# Side-chain swaps in a nanobody against a Collimonas HutD family protein

Target, the HutD family protein: MRRLKFEELQATPWKNGGGVTRELHGYPAGASFDAFLWRVSIADVSQSGAFSSFPGVDRVITLLEGEGMQLSSAGGQPVLLLPLQPHRFRGEEQVSAQLEGGACRDFNLMLRRGAATGEVNVWHADRDLPHGCSLLFCAQGRWDVLTENGEQTTLEPRQTLVCDDQAGGLALRSLQGGSIVISVSINLL

Starting nanobody (the binder), numbered sequentially along its chain: QVQLVESGGGLVQPGGSLRLSCVDSRSIISLYLTNWYRQAPGKERELVAALYSNGFTIYADSVKGRFTISRDNAKNTVYLQMRDLKPEDTAVYYCNLVLGENPSDDPWGQGTQVTVSS

The two are predicted to dock like this:
């Protein structure tokens, strides 16, 4: 398992000045931002605007912080994105975001259709993951993460564990009230 | 600012062929994801084809097998080769360059008109 601290992640400002993206993990290792099979990032969004088009990519966006974000597509009904509710959409959709009450922070999973499938789950209580997961992000509070081989580590706020090389199950144990952890589970096809 | 220019559109008979070109003002198109979209009168803009920096391609079902997206890195140009054109392919064709993964000012071209009529 590989640990990432939020403050040590490379922050990439957007060209329009409206946000910053931090990559948590991209697969395979060393893939460019558009050559991944799957990729997880966190974005700070300070301005309303359009999403870039990624045809053939499935996206799952989860709002971590902020009042809300309204997603609109041409010809479709608007969707209100509320905190900690994963929302899936196709990368070829022309989607724009309207910020409801100021800046937001979101957790993004991108999956190349036909090469990877995956899920984003938000956990509010102790959980056993019998098949493990590919990545864990501590959204709030503190968690113990226990492996089948007896390893134990504590996941602090805004820390990430990359587990994609870990075989076997994981146990997630909250260490304080109000703890929230996000798991990403990937199946390579 | 990156500016995109499409060319190669025109009037063609059904069954004919056209090759569209997209060039950028900074000669960076070969490094990024390039999309071709089209918009017919009264319809929504729709994806036609995409070419990723690693060579992966995506085609809309309606054009698969008839259209080919490609890139000439020496000329920093992305092409859309259209064959067996049909009246329903009539639209303004736009190229789009993806410079980042989240909301950004990704550039779009002005568009080039393709008209397929008997």
């Amino acid at each position: 398992m590989r640990r990432l601290k939020f403050e040590e992640l490379q922050a990439t400002p957007w060209k329009n000045g409206g946000g910053v993206t931090r990559e948590l993990h991209g697969y395979p290792a060393g893939a460019s931002f558009d050559a991944f099979l799957w990729r997880v990032s966190i974005a700070d969004v300070s301005q309303s605007g359009a999403f870039s088009s990624f045809p053939g990519v499935d996206r799952v966006i989860t709002l971590l912080e902020g009042e809300g974000m309204q997603l609109s597509s041409a010809g479709g009904q608007p969707v209100l994105l509320l905190p900690l509710q994963p929302h899936r959409f196709r990368g070829e959709e022309q989607v724009s975001a309207q910020l409801e009450g100021g800046a937001c922070r979101d957790f993004n999973l991108m999956l190349r259709r036909g090469a990877a499938t995956g899920e984003v789950n938000v956990w509010h209580a102790d959980r056993d993951l019998p098949h493990g997961c590919s990545l864990l992000f501590c959204a709030q509070g503190r968690w113990d993460v226990l492996t089948e081989n007896g390893e134990q580590t504590t996941l602090e706020p805004r820390q990430t564990l990359v587990c994609d090389d870990q075989a076997g199950g994981l146990a997630l144990r909250s260490l304080q009230g109000g703890s929230i952890v996000i798991s990403v589970s990937i199946n390579l096809l | 600012q990156v500016q995109l220019v499409e060319s190669g559109g025109g009037l063609v008979q059904p069954g004919g062929s056209l090759r569209l070109s997209c060039v950028d003002s900074r000669s960076i198109i070969s490094l990024y994801l390039t999309n071709w979209y089209r918009q017919a009168p009264g319809k929504e803009r729709e994806l036609v084809a995409a070419l990723y920096s690693n060579g992966f391609t995506i085609y809309a079902d309606s054009v698969k097998g008839r259209f080919t997206i490609s890139r000439d890195n020496a000329k920093n140009t992305v092409y859309l080769q259209m064959r067996d054109l049909k009246p329903e392919d009539t639209a303004v064709y736009y190229c789009n360059l993806v410079l980042g993964e989240n909301p950004s000012d990704d550039p779009w071209g002005q568009g080039t008109q393709v008209t397929v009529s008997s």

All structures and binding effects here are computed predictions that experiments would have to confirm.

## E101->I

Q: What happens when E101, in the binder's CDR3, becomes isoleucine?

A: The variant scores far below the starting design. The glutamate forms a salt bridge with target R39, hydrogen-bonds to S41 and rests against T21 and F54. Isoleucine can make neither polar bond, which probably explains why the variant has no reliable pose.

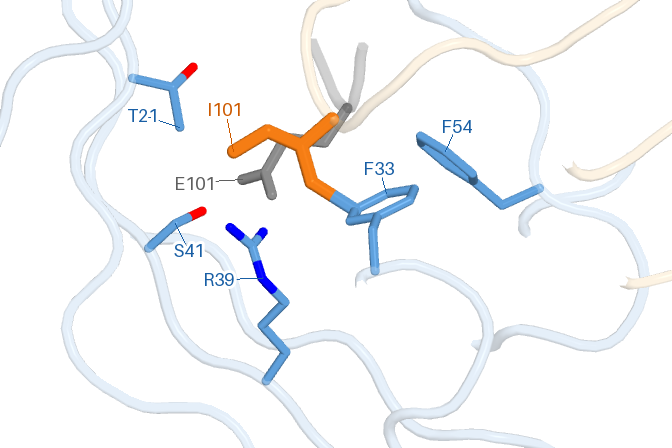
E101->I near target T21, R39, S41 and F54, with the old side chain gray, the new one orange and target residues blue. Only one of the repeated predictions is pictured each time, with dashes for its possible hydrogen bonds; the text goes by what most predictions agree on, which may be fewer bonds.

## N35->F and A50->R

Q: How does the binder fare with N35->F in CDR1 and A50->R in CDR2?

A: The predicted loss is large. Both original residues sit against target P55, and N35 also hydrogen-bonds to the backbone of target S53. The variant's placement is uncertain. Bulkier side chains may crowd the proline, though either swap could be responsible.

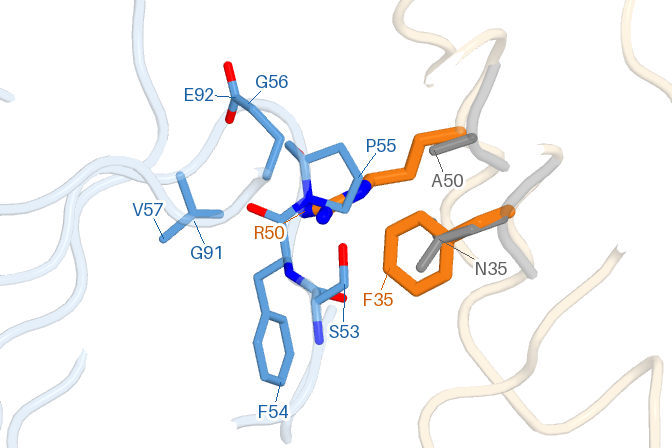
N35->F and A50->R, overlaid on the earlier design's pose, near target S53, F54 and P55.

## Y52->R

Q: Can arginine stand in for Y52 in the binder's CDR2?

A: This variant falls far below the current lead, still the starting design. The tyrosine lies against target D34 and F54 and hydrogen-bonds to the P55 backbone. Arginine might in principle pair with D34, but no dependable pose emerges, suggesting that the ring's shape matters more.

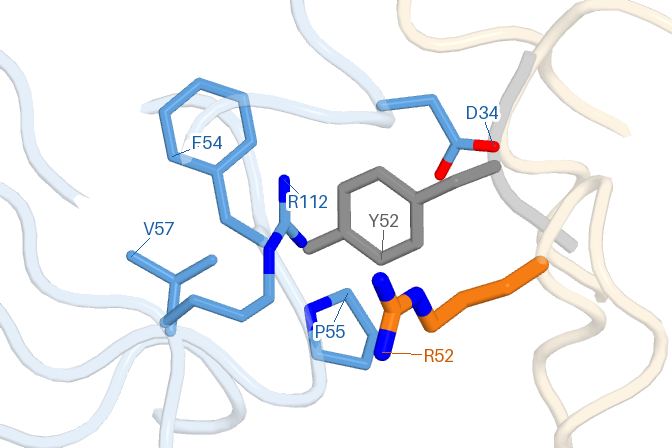
Y52->R beside target D34, F54, P55 and R112.

## V98->I and G100->P

Q: What do V98->I and G100->P do together in CDR3?

A: They bring a large predicted loss. Binder V98 touches target F54, and G100 makes a backbone hydrogen bond to target S52. Proline restricts the backbone and lacks an amide hydrogen, while isoleucine adds bulk. Either might disturb the loop, and the variant cannot be placed with confidence.

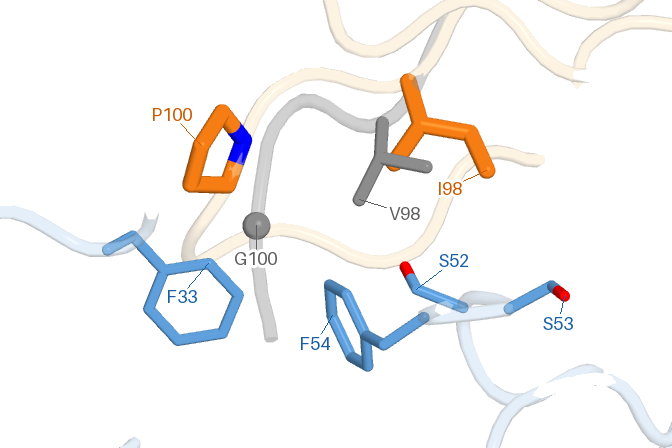
V98->I and G100->P near target F33, S52, S53 and F54.

## N35->Y and D106->N

Q: Where does N35->Y in CDR1, paired with D106->N in CDR3, leave the design?

A: It scores far below the current lead. Binder N35 bonds to the target's S53 backbone, and D106 to target S52. With no trustworthy pose to inspect, crowding by another ring at position 35 is only a possible cause.

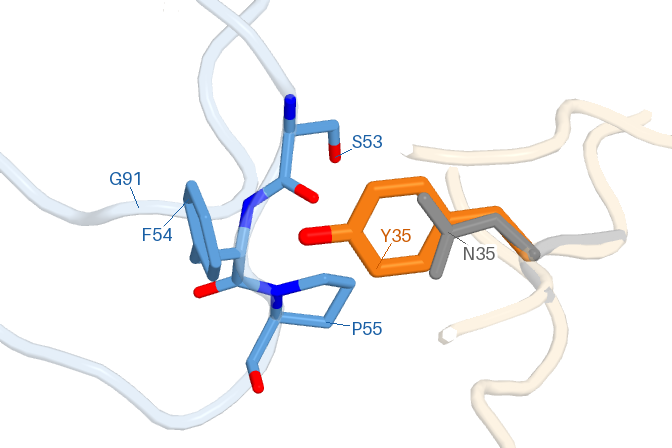
N35->Y, overlaid on the earlier design's pose, near target S53, F54 and P55.

## A50->N and D105->S

Q: What follows from A50->N in CDR2 and D105->S in CDR3?

A: A large predicted loss follows. Binder A50 contacts target P55, and D105 contacts target N16. One swap puts a larger, polar group by the proline ring and the other removes a charge. The pose becomes uncertain, and their effects cannot be separated.

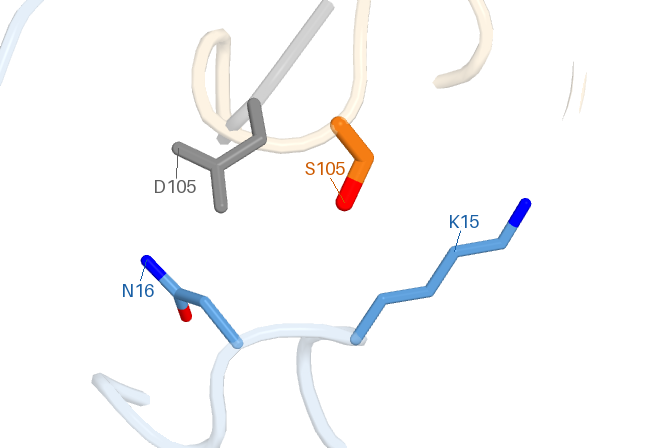
D105->S next to target K15 and N16.

## S104->Q

Q: What if the binder's S104, in CDR3, lengthens to glutamine?

A: The variant scores above the starting design and becomes the current lead. Serine hydrogen-bonds to target S52. Glutamine instead touches target W14, N16 and G49, and bonds to N16 and the backbones of Q47 and S48. Its longer reach plausibly helps in this version of the loop.

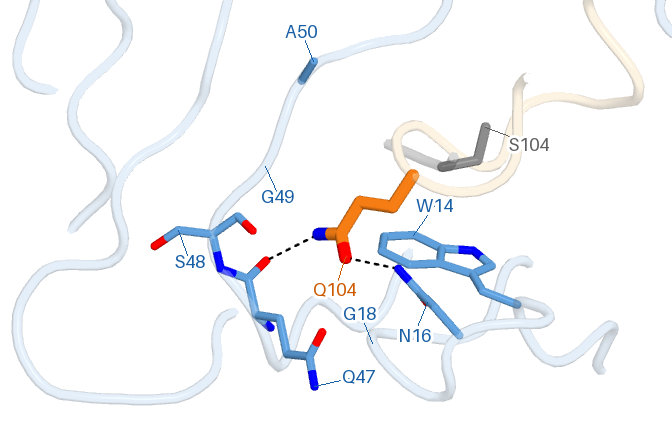
S104->Q among target W14, N16, Q47, S48 and G49.

## A50->I and V98->F

Q: With Q104 carried forward, how do A50->I in CDR2 and V98->F in CDR3 fare?

A: Together they score far below the current lead. Binder A50 and V98 meet target P55 and F54, respectively. Both replacements stay hydrophobic, yet no convincing pose results, so this patch may have little room for extra bulk.

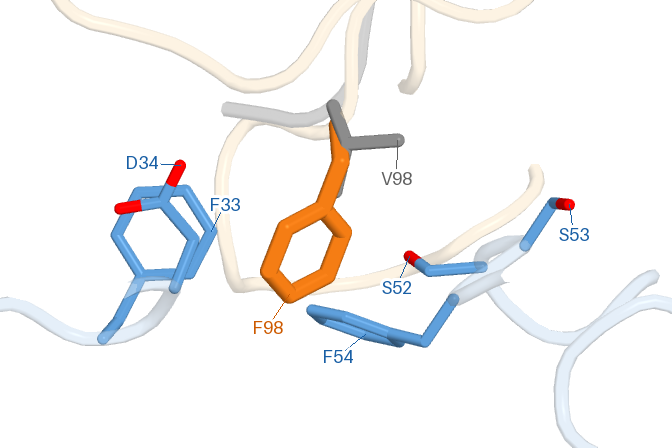
V98->F, overlaid on the earlier design's pose, near target F33, S53 and F54.

## A50->G and D106->N

Q: What is the effect of A50->G in CDR2 alongside D106->N in CDR3?

A: The result is a predicted loss. Glycine gives up alanine's contact with target P55, while N106 keeps the bond to target S52. Binder N35 also loses its bonds to target S53, though contacts appear elsewhere. The missing methyl group may matter, but so may the missing charge.

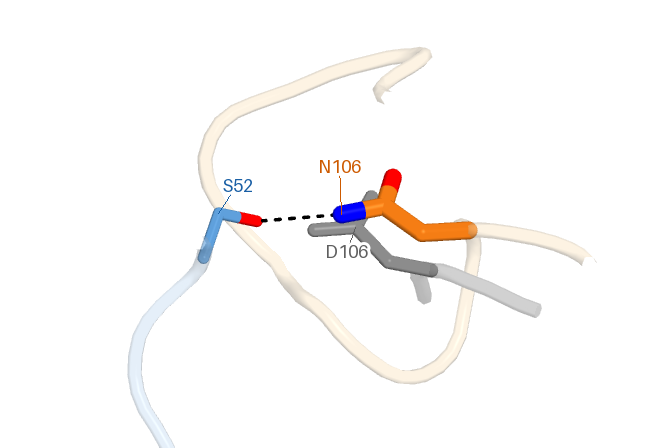
D106->N beside target S52.

## L33->I

Q: How does the binder respond when L33, in CDR1, becomes its isomer isoleucine?

A: It scores far below the current lead. Leucine rests against target F54, whereas the variant has no reliable placement. Isoleucine branches closer to the backbone, so shape is a likelier cause than hydrophobicity.

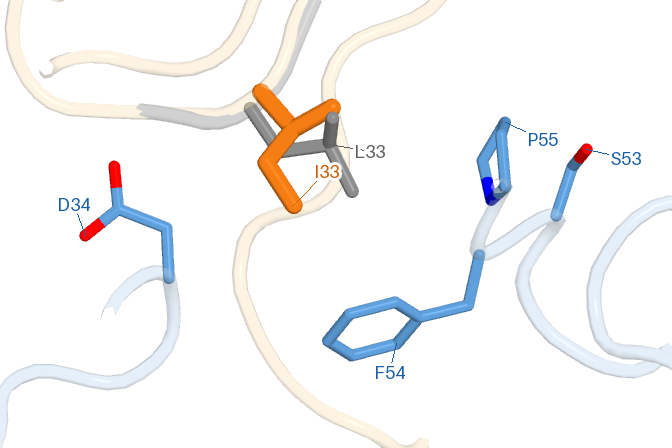
L33->I near target D34, F54 and P55.

## L99->M

Q: What does methionine do in place of L99 in the binder's CDR3?

A: It gives a predicted loss. Both side chains only graze target K15 and F33, so local contacts do not explain the result. Elsewhere, hydrogen bonds from binder N35 to target S53 and from binder E44 to the target's G75 backbone disappear.

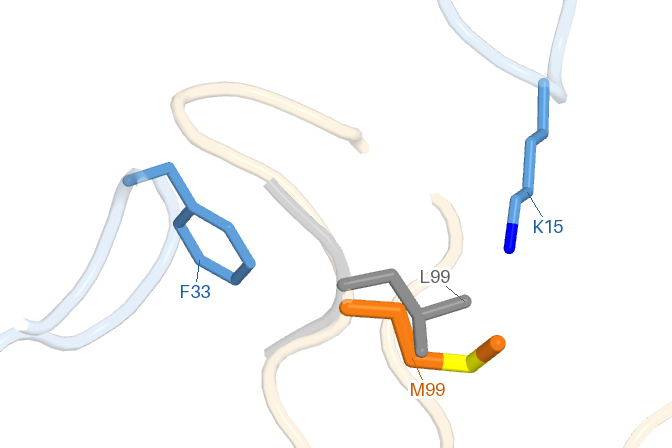
L99->M near target K15 and F33.

## F56->I and N102->G

Q: How does F56->I in CDR2 combine with N102->G in CDR3?

A: The pair yields a predicted gain, and both swaps enter the current lead. Isoleucine settles against target R112, which phenylalanine only brushes. Glycine trades asparagine's contact with target W14 for a hydrogen bond between its backbone and that of target S52. Binder E101 also gains contact with target F54, although some hydrogen bonds elsewhere go. Glycine's flexibility may help seat the loop, but neither swap is tested alone.

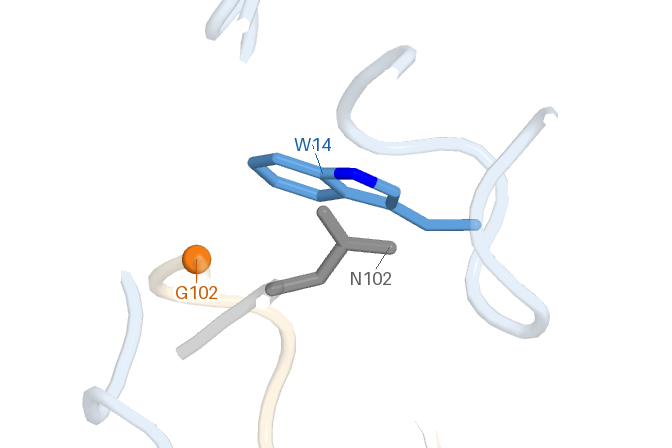
N102->G beside target W14, with the old binder overlaid on the new pose.

## G100->R

Q: What happens when the binder's G100, in CDR3, becomes arginine?

A: The variant scores below the current lead. Arginine keeps the backbone bond to target S52, reaches T12 and W14, and bonds to the P13 backbone. However, binder G102 loses its bond to target S52, and L99 leaves target K15. The new contacts may come at the expense of the loop's fit.

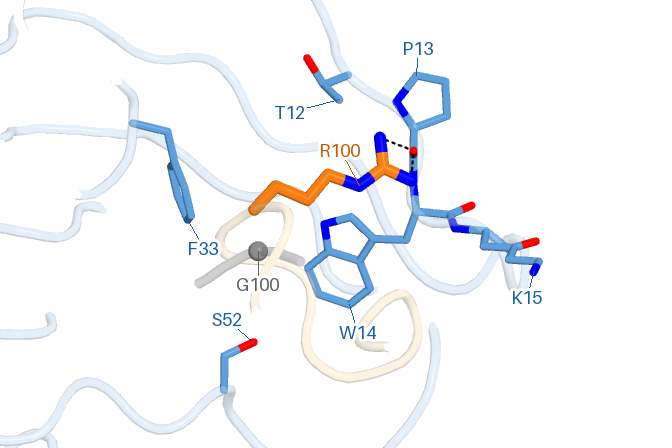
G100->R among target T12, P13, W14, K15 and S52.

## V98->Q and P103->K

Q: How do the CDR3 swaps V98->Q and P103->K compare with the current lead?

A: They produce a large predicted loss. Glutamine stays on target F54 and bonds to the S53 backbone, but leaves F33. Lysine gains a backbone bond to target N16 but loses proline's contacts with V45, F51 and A97. Binder L33 also parts from target D34 and F54. The new polar bonds apparently cannot repay the lost hydrophobic packing.

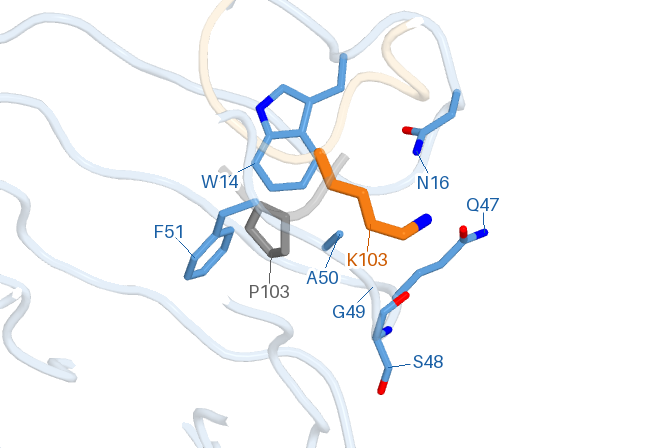
P103->K near target W14, N16, G49, A50 and F51.

## L99->P

Q: What comes of placing proline at position 99 of the binder's CDR3?

A: This variant scores below the current lead. Like leucine, proline touches target K15, but binder P103 loses target A97 and binder D106 loses its bond to target S52. A stiffer backbone may shift the rest of the loop.

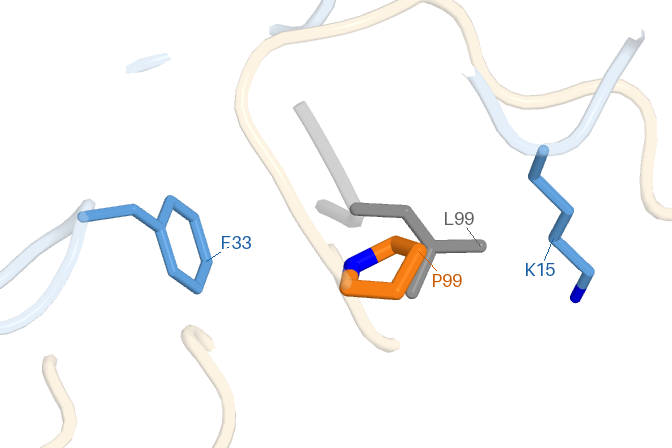
L99->P near target K15 and F33.

## Q104->S

Q: With I56 and G102 in place, what does returning binder Q104 to serine do?

A: It brings a predicted gain and becomes the current lead. By now, glutamine only touches target W14 and pairs backbones with target A50. Serine keeps both contacts and adds hydrogen bonds to target N16 and S52, while binder L99 gains a backbone bond with target K15. The preferred residue at this CDR3 position seems to depend on its surroundings.

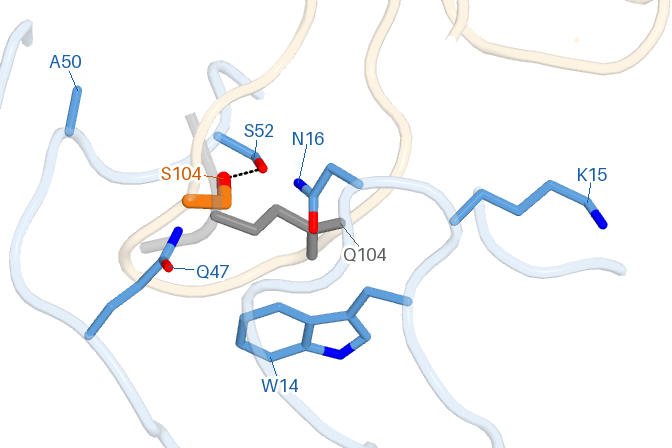
Q104->S among target W14, N16, A50 and S52.

## P103->Y

Q: How does tyrosine fare in place of the binder's P103 in CDR3?

A: It scores below the current lead. Tyrosine keeps contact with target V45, F51 and A97, exchanges G49 for W14, and adds a backbone bond to N16. Farther away, binder L33 loses target D34 and binder Y52 loses target F54. As with lysine, replacing the compact proline may shift the binder's seating.

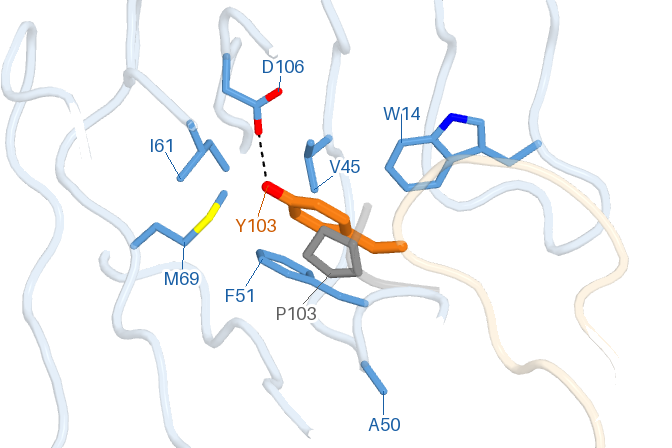
P103->Y near target W14, V45, A50 and F51.

## The resulting design

The best design overall carries F56->I and N102->G, with position 104 back at serine. It scores far above the start, and its interface is predicted with confidence.

Final sequence: QVQLVESGGGLVQPGGSLRLSCVDSRSIISLYLTNWYRQAPGKERELVAALYSNGITIYADSVKGRFTISRDNAKNTVYLQMRDLKPEDTAVYYCNLVLGEGPSDDPWGQGTQVTVSS

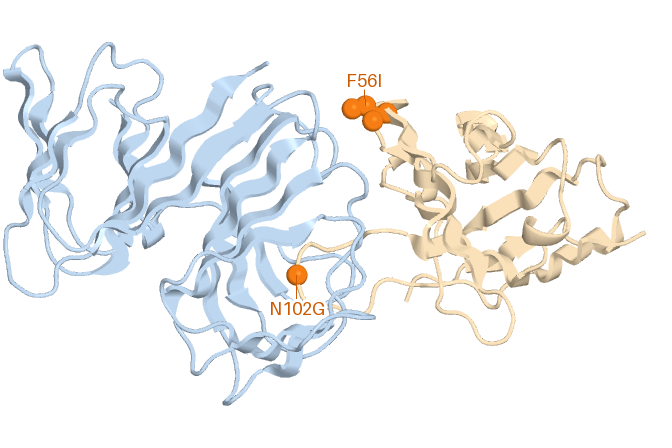
The final complex, with the target pale blue, the binder pale orange and the side chains that differ from the start as orange spheres.

## What this target wants from a binder

The predictions favor a close fit around target F54 and P55, supplied by binder L33, aromatic Y52, N35, small A50 and V98. Evidence is clearest for L33 and Y52, since the other three change only in paired swaps.

In CDR3, they favor acidic E101 facing target R39 and S41, leucine at 99 beside target K15, and compact P103 against target V45, F51 and A97. Binder G100 and G102 bond to target S52 through their backbones, and G102 is favored together with I56, which meets target R112. With that pair present, small, polar S104 is preferred, linking target N16 and S52.

The predictions argue against removing the charge at binder position 101, adding bulk around target F54 and P55, placing proline at binder position 99, or putting large side chains at 100 and 103. Extra local contacts can accompany a predicted loss when established ones elsewhere give way.